# Designing a minibinder against a thioredoxin domain

The target is a thioredoxin domain-containing protein from sulfur-oxidizing symbionts.

Target sequence: MQTENNLPELDQYNFHHRISEMSGHTVVFFTSPDCGACRAARFALASLREKNGLRVYEVDAVMNPALTNEFGFFHLPSLYLYIDGDYHAQIQSEANPDSLAHAIETLTAMPAEEEP

Starting minibinder: RRRRLRLVVVRSYDYYDYYNNEYYYIDIFVFVYEDEDGGDEITITITITITIIDGNGNVKVYTIRIRITR

This is the structural model for those sequences.
């Protein structure tokens, strides 16, 4: 069996069902293959997934227009935090593991934001 | 609020500066939304992001955004 280095994926058809079943903290990472800044974010998120057990899923923003429309962002990468299956916040952080971990901790201590 | 995504374009260029040991990423995002509740307005957002990563992994990001609503 060959090991892949990509983060697991969600798509517009399974997103809401799958996310609702997830306990704990989940980061949703909107990306595109043709996005340079997304490489740094992907590496940082993969590091947190391995080191801290953070649940991370990526969504291709171009191939999943229904989700892109639902979230309404204007740039990539775009990152969102879910807690126990419920939308919590948008994550705005530098794309390194320590900055992301700190941002997630800070957001966790705050009330949930309004869904986009 | 009702809106529909009409277009997403993502283009990226990367460049490595061997002299300074720095990576440069230039990402160009075009998002086109149509607002159905506001008389079919179209909003075009162009975002240009320049990401510079030095040899120590330090990241600097510069962003320019242009928004046009019809």
């Amino acid at each position: 069996m060959q090991t892949e280095n990509n983060l697991p994926e969600l798509d517009q058809y399974n997103f809401h069902h799958r996310i609702s079943e997830m306990s704990g903290h989940t980061v949703v990472f909107f990306t595109s293959p043709d996005c340079g800044a997304c490489r740094a974010a992907r590496f940082a998120l993969a590091s947190l997934r391995e080191k801290n057990g953070l649940r991370v899923y990526e969504v291709d923003a171009v191939m999943n227009p229904a989700l892109t429309n639902e979230f309404g962002f204007f740039h990539l990468p775009s990152l969102y935090l879910y807690i126990d299956g419920d939308y919590h916040a948008q994550i705005q952080s530098e794309a390194n593991p320590d900055s992301l971990a700190h941002a997630i901790e800070t957001l966790t201590a705050m009330p949930a934001e309004e869904e986009p | 609020r009702r809106r529909r995504l009409r277009l997403v374009v993502v283009r990226s260029y990367d460049y490595y500066d061997y002299y300074n040991n720095e990576y440069y990423y230039i990402d160009i995002f075009v998002f086109v939304y149509e607002d159905e509740d506001g008389g079919d307005e179209i909003t075009i957002t162009i975002t240009i992001t320049i990401t510079i990563i030095d040899g120590n992994g330090n990241v600097k990001v510069y962003t320019i955004r242009i928004r046009i609503t019809r």

Nothing here rests on binding measurements; every structure and effect is a prediction.

## Binder strand 2 and the target surface beneath it

The first candidate, D27H, is predicted to impair binding. Asp27, on the binder's second strand, lies against target Cys35 and Gly36 and hydrogen-bonds to the backbone of Gly36 and Ala37. A small carboxylate suits such backbone NH groups, and histidine is probably a poor substitute. The variant cannot be placed reliably, so the starting design remains the baseline.

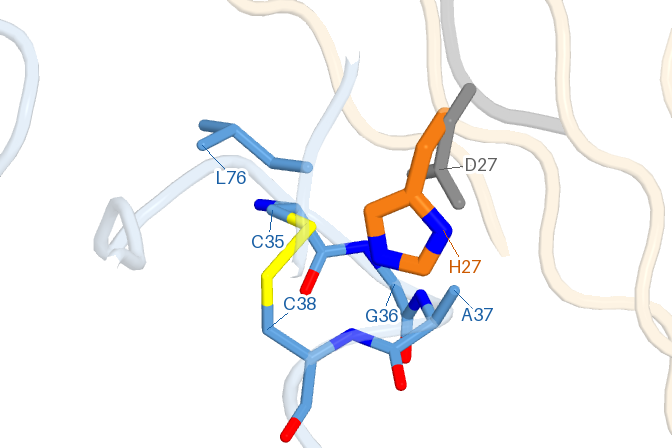
D27H overlaid on the earlier pose near Cys35, Gly36 and Ala37, with the old side chain gray, the new one orange and target residues blue. Throughout, dashed lines are the polar contacts of just the one model drawn; the discussion ignores those that don't recur across predictions.

F31M is also disfavored by the calculation. Binder Phe31 rests against target Thr68, Phe73 and Phe74, whereas methionine leaves the binding mode uncertain. A flexible chain may not replace a flat ring on this partly aromatic surface.

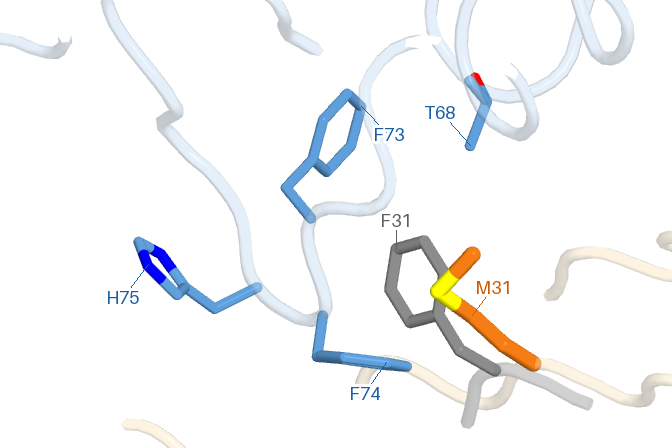
F31M beside target Thr68, Phe73 and Phe74.

D27F is expected to reduce affinity sharply, and it yields no dependable model of the complex. Phenylalanine is bulky and cannot reproduce aspartate's hydrogen bonds to target Gly36 and Ala37, which likely explains the loss.

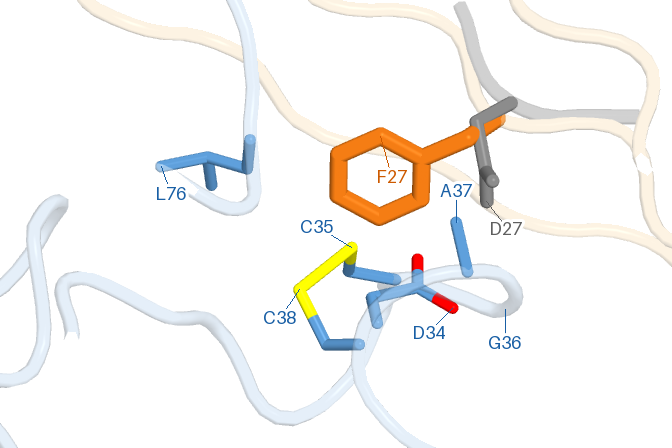
D27F superimposed on the earlier pose, near target Cys35, Gly36 and Ala37.

Y25Q is predicted to improve binding and becomes the baseline. Both tyrosine and glutamine touch target Gly36 from the binder's second strand. After the mutation, binder Ser12 gains a hydrogen bond to the backbone of target Asp34, while binder Asp27 loses contact with Cys35. The slimmer side chain may let neighboring residues settle more comfortably.

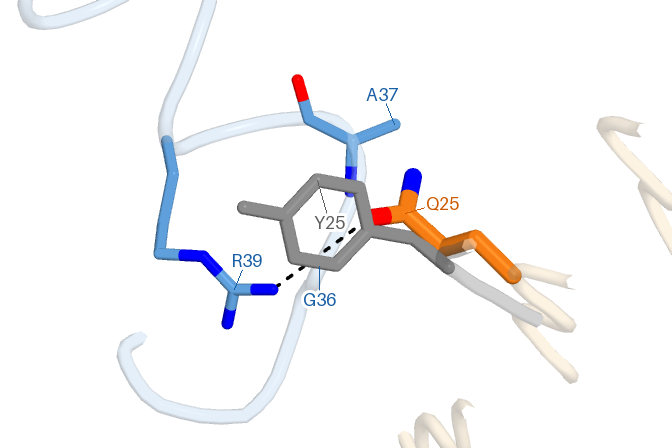
Y25Q with target Gly36, Ala37 and Arg39.

## The edges of the interface

The calculation disfavors R3I. Arg3, on the binder's first strand, hydrogen-bonds to target Asn69 through its own backbone and also reaches the backbone of Asn69 with its side chain. Isoleucine keeps only the main-chain interaction, so the missing polar side chain is a plausible cause.

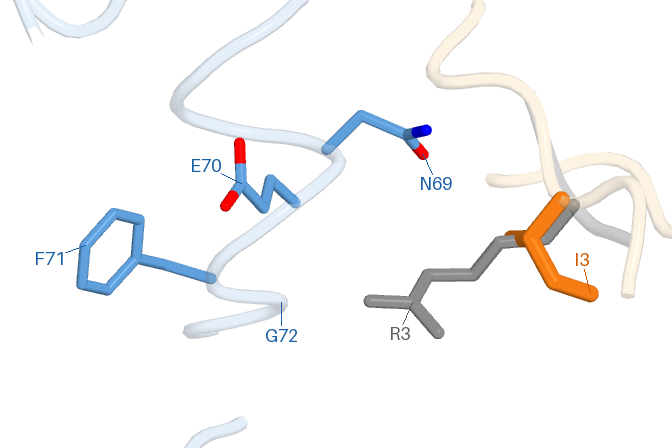
R3I near target Asn69 and Glu70.

D14S leaves predicted binding about the same and is not kept. Neither side chain makes lasting contact with the target from this first-strand position. Binder Arg3 and Leu5 lose hydrogen bonds to target Asn69 at no evident cost, a caution against reading too much into those bonds.

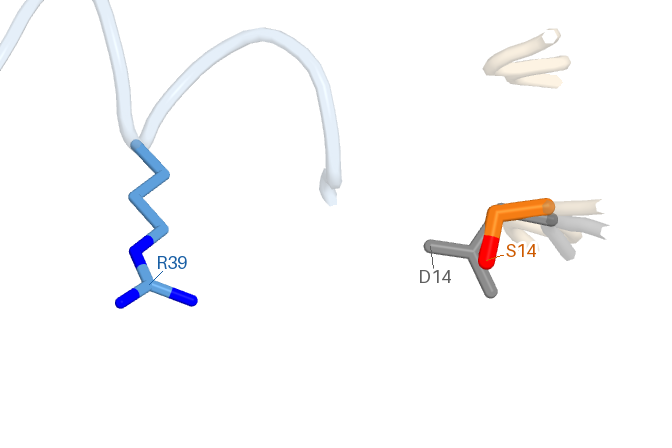
D14S with target Arg39.

For R65D, expected affinity is essentially unchanged, and the baseline stands. Arg65, on the binder's fourth strand, only grazes target Phe74 and His75, and aspartate makes no persistent contact. Tolerance of a charge reversal suggests that this position contributes little.

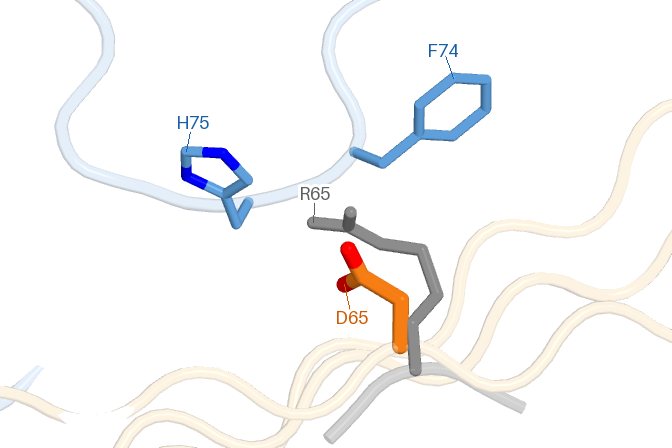
R65D beside target Phe74 and His75.

## Around target Cys35 and Gly36

V10L is predicted to impair binding severely. Val10, on the binder's first strand, fits against target Ser32, Asp34 and Cys35, but with leucine no trustworthy arrangement emerges. Both residues are hydrophobic, so shape is the likelier issue: valine branches at the β-carbon, close to the backbone, and leucine branches farther out.

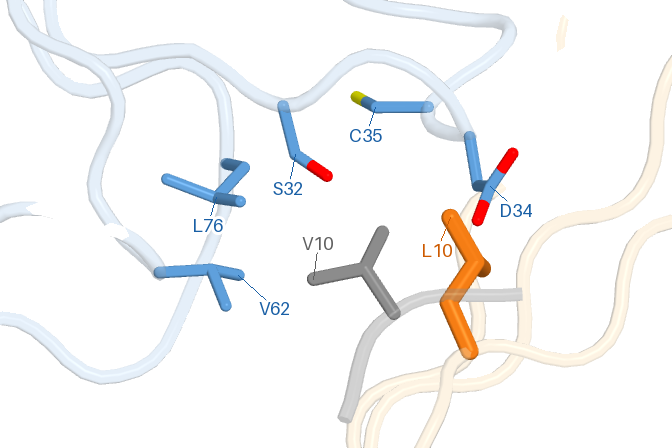
V10L among target Ser32, Asp34 and Cys35.

D27L is strongly disfavored by the calculation, and its position on the target is unresolved. Leucine branches much as aspartate does but is nonpolar. Similar shape seems insufficient without the hydrogen bonds to the backbone of target Gly36 and Ala37.

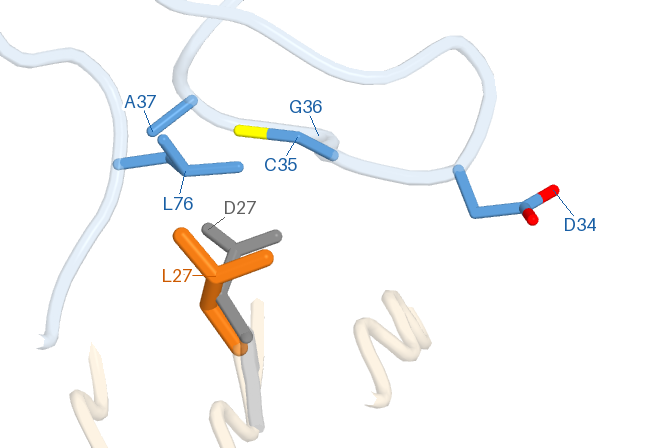
D27L laid over the earlier pose, near target Cys35, Gly36 and Ala37.

A large drop in affinity is expected for V10R. Valine's compact contact with target Ser32, Asp34 and Cys35 gives way to an uncertain binding mode. Although Asp34 offers an opposite charge, arginine is probably too long and polar for this spot.

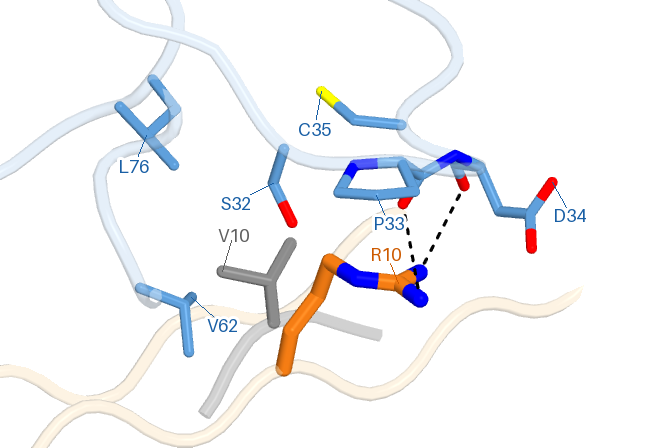
V10R with target Ser32, Asp34 and Cys35.

D27K, too, is predicted to impair binding greatly, with no credible placement of the binder. Lysine cannot accept hydrogen bonds from target Gly36 and Ala37. These residues begin a helix, where free NH groups generally favor a negative partner. All the replacements tried for binder Asp27 are consistent with the aspartate capping that helix.

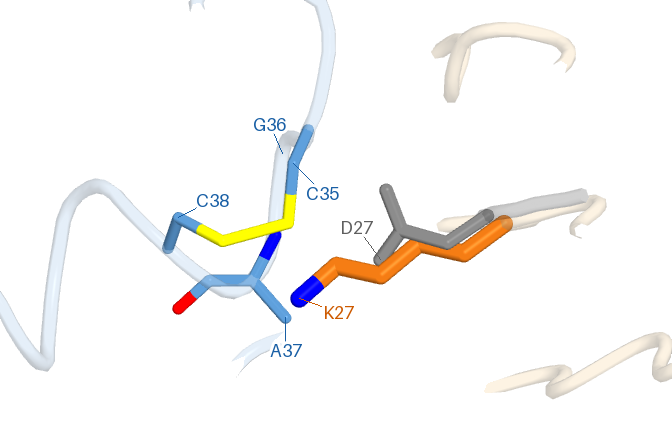
D27K overlaid on the earlier pose, beside target Cys35, Gly36 and Ala37.

## Along the binder's first and second strands

F31I is expected to reduce affinity. Of phenylalanine's partners on the target, Thr68, Phe73 and Phe74, isoleucine retains only Phe74. Binder Phe29 trades target Cys35 for Phe73 and Phe74, binder Gln25 gains a hydrogen bond to the Gly36 backbone, and binder Ser12 loses its bond to Asp34. Taken with the methionine result, this suggests that position 31 needs the breadth of a ring.

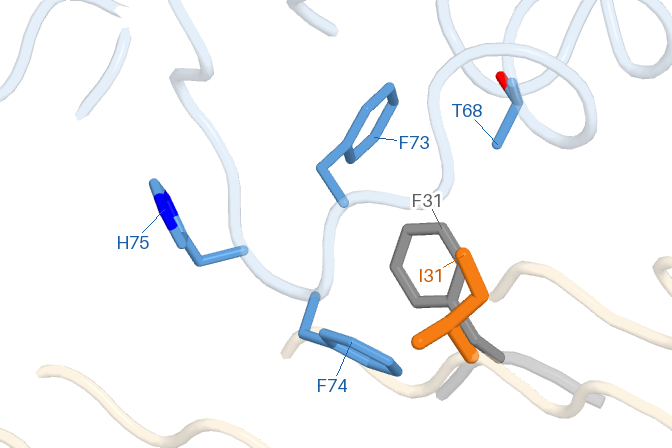
F31I near target Thr68, Phe73 and Phe74.

V10I is favored by the calculation and is carried forward. Isoleucine keeps valine's contacts with target Asp34 and Cys35 but not Ser32. Elsewhere, binder Tyr33 gains contact with target Gly72, and binder Val8 leaves target Val62. These shifts do not clearly explain the gain. However, valine and isoleucine share a β-branch that leucine and arginine lack, which may support both the strand and its local fit.

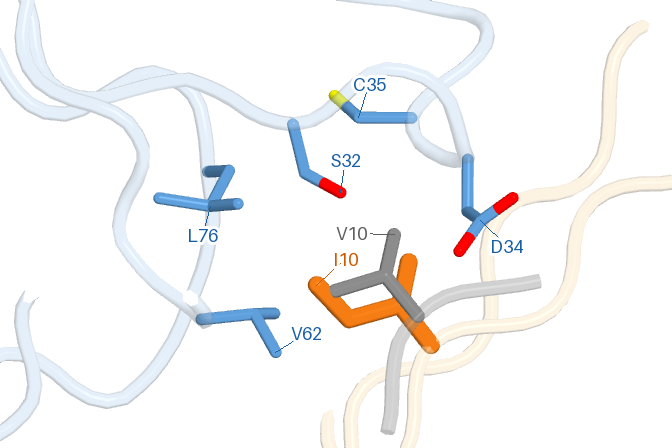
V10I with target Ser32, Asp34 and Cys35.

Y33E is expected to enhance affinity and joins the baseline. Tyr33, on the binder's second strand, hydrogen-bonds to the backbone of target Thr68 and Phe73 and touches Gly72 and Phe74. Glutamate keeps only the Phe74 contact, and binder Arg3 loses its hydrogen bonds to target Asn69 and Glu70. In exchange, binder Leu5 reaches target Gly72 and Phe74, and binder Leu7 meets target Val62. Removing the ring may make room for this hydrophobic packing, so the benefit need not come from the new charge.

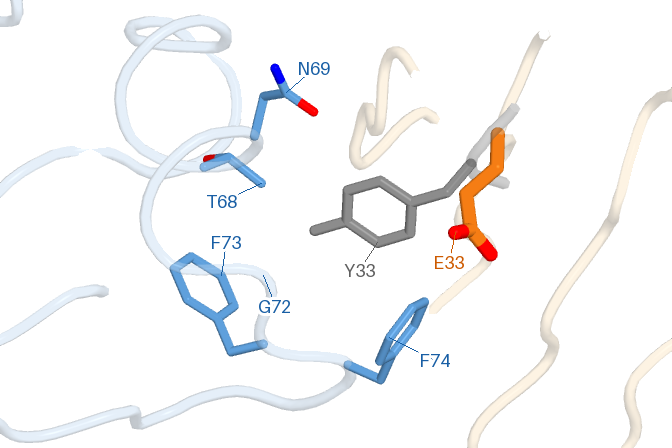
Y33E beside target Thr68, Gly72, Phe73 and Phe74.

V9K is predicted to improve binding, and the baseline takes it up. Neither valine nor lysine has a stable contact with the target from this first-strand position, so the contacts do not account for the result. An indirect effect on the binder's own structure is possible.

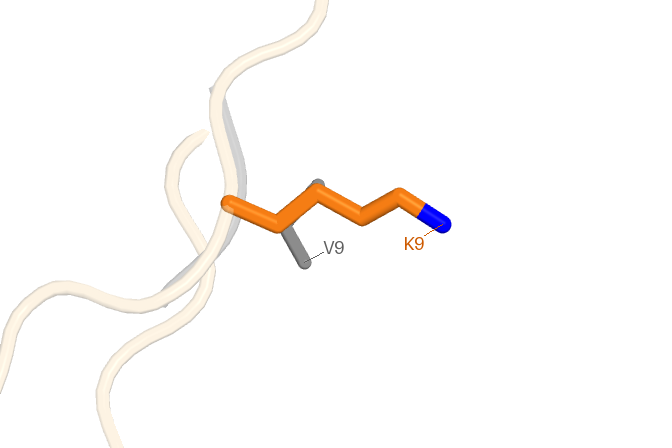
V9K, with no target residue near enough to be drawn.

The calculation is indifferent to R4N, which is not adopted. Arginine and asparagine both just brush target Asn69 from the binder's first strand, so there appears to be little to gain or lose.

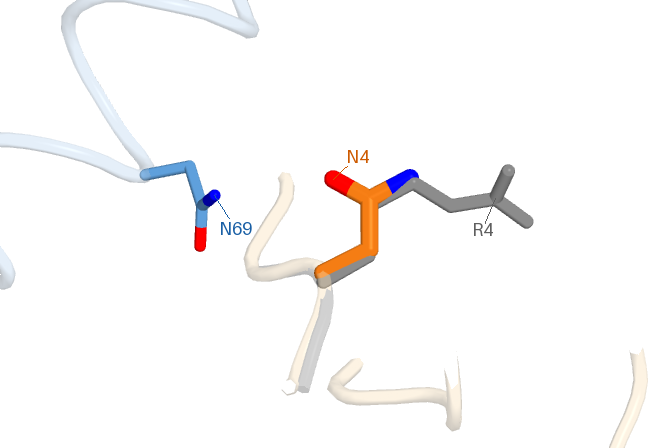
R4N next to target Asn69.

F29Y is expected to reduce affinity markedly. Phe29, on the binder's second strand, nestles against target Cys35, His75 and Leu76. Tyrosine keeps His75 and Leu76 and hydrogen-bonds to the Leu76 backbone, but loses Cys35; binder Arg6 also gains contact with target Pro65. The hydroxyl may push the ring out of its preferred seat or be costly to bury, outweighing the new hydrogen bond.

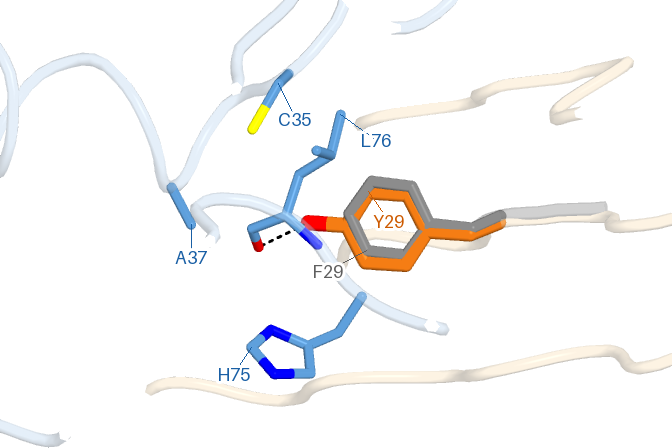
F29Y among target Cys35, His75 and Leu76.

## What the target asks of a binder

The best design carries V9K, V10I, Y25Q and Y33E. It is predicted to bind far better than the starting design, and its interface is modelled with confidence.

Final minibinder: RRRRLRLVKIRSYDYYDYYNNEYYQIDIFVFVEEDEDGGDEITITITITITIIDGNGNVKVYTIRIRITR

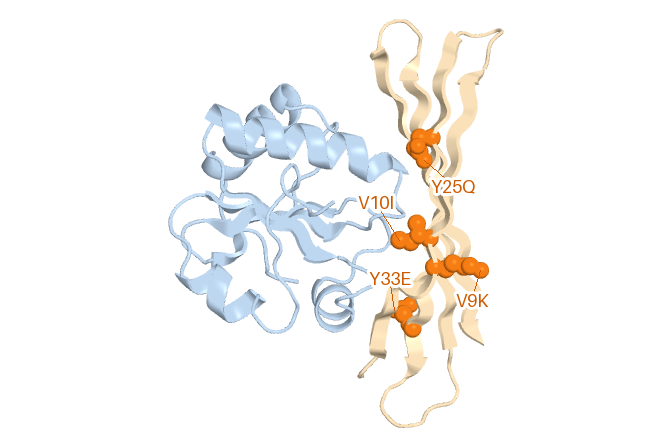
The final complex, with the target pale blue, the binder pale orange and the mutated side chains as orange spheres.

The predictions favor a binder whose second strand carries the core of the interface. Position 27 calls for aspartate, a small acceptor for the backbone of target Gly36 and Ala37. Position 29 suits phenylalanine against target Cys35, His75 and Leu76, and position 31 suits another against Phe73, Phe74 and His75. On the first strand, position 10 prefers a β-branched hydrophobic residue beside target Asp34, with isoleucine ahead of valine.

Around this core, the calculation prefers glutamine at binder position 25 and glutamate at 33 over tyrosine, and lysine at 9 for reasons that remain unclear. In the final model, binder Leu5 and Leu7 add hydrophobic contacts, including target Phe74 and Val62 respectively. Binder Ser12 hydrogen-bonds to the Gly36 backbone, Thr47 and Arg65 bond to the Phe74 backbone, and Thr45 rests against Phe74. Of these supporting residues only Arg65 is varied, and like positions 4 and 14 it tolerates the substitution tried.

The predictions argue against bulky, nonpolar or positive side chains at binder position 27, a hydroxyl on the ring at 29, methionine or isoleucine at 31, and leucine or arginine at 10. Isoleucine at position 3 is also disfavored, at least while Tyr33 is present.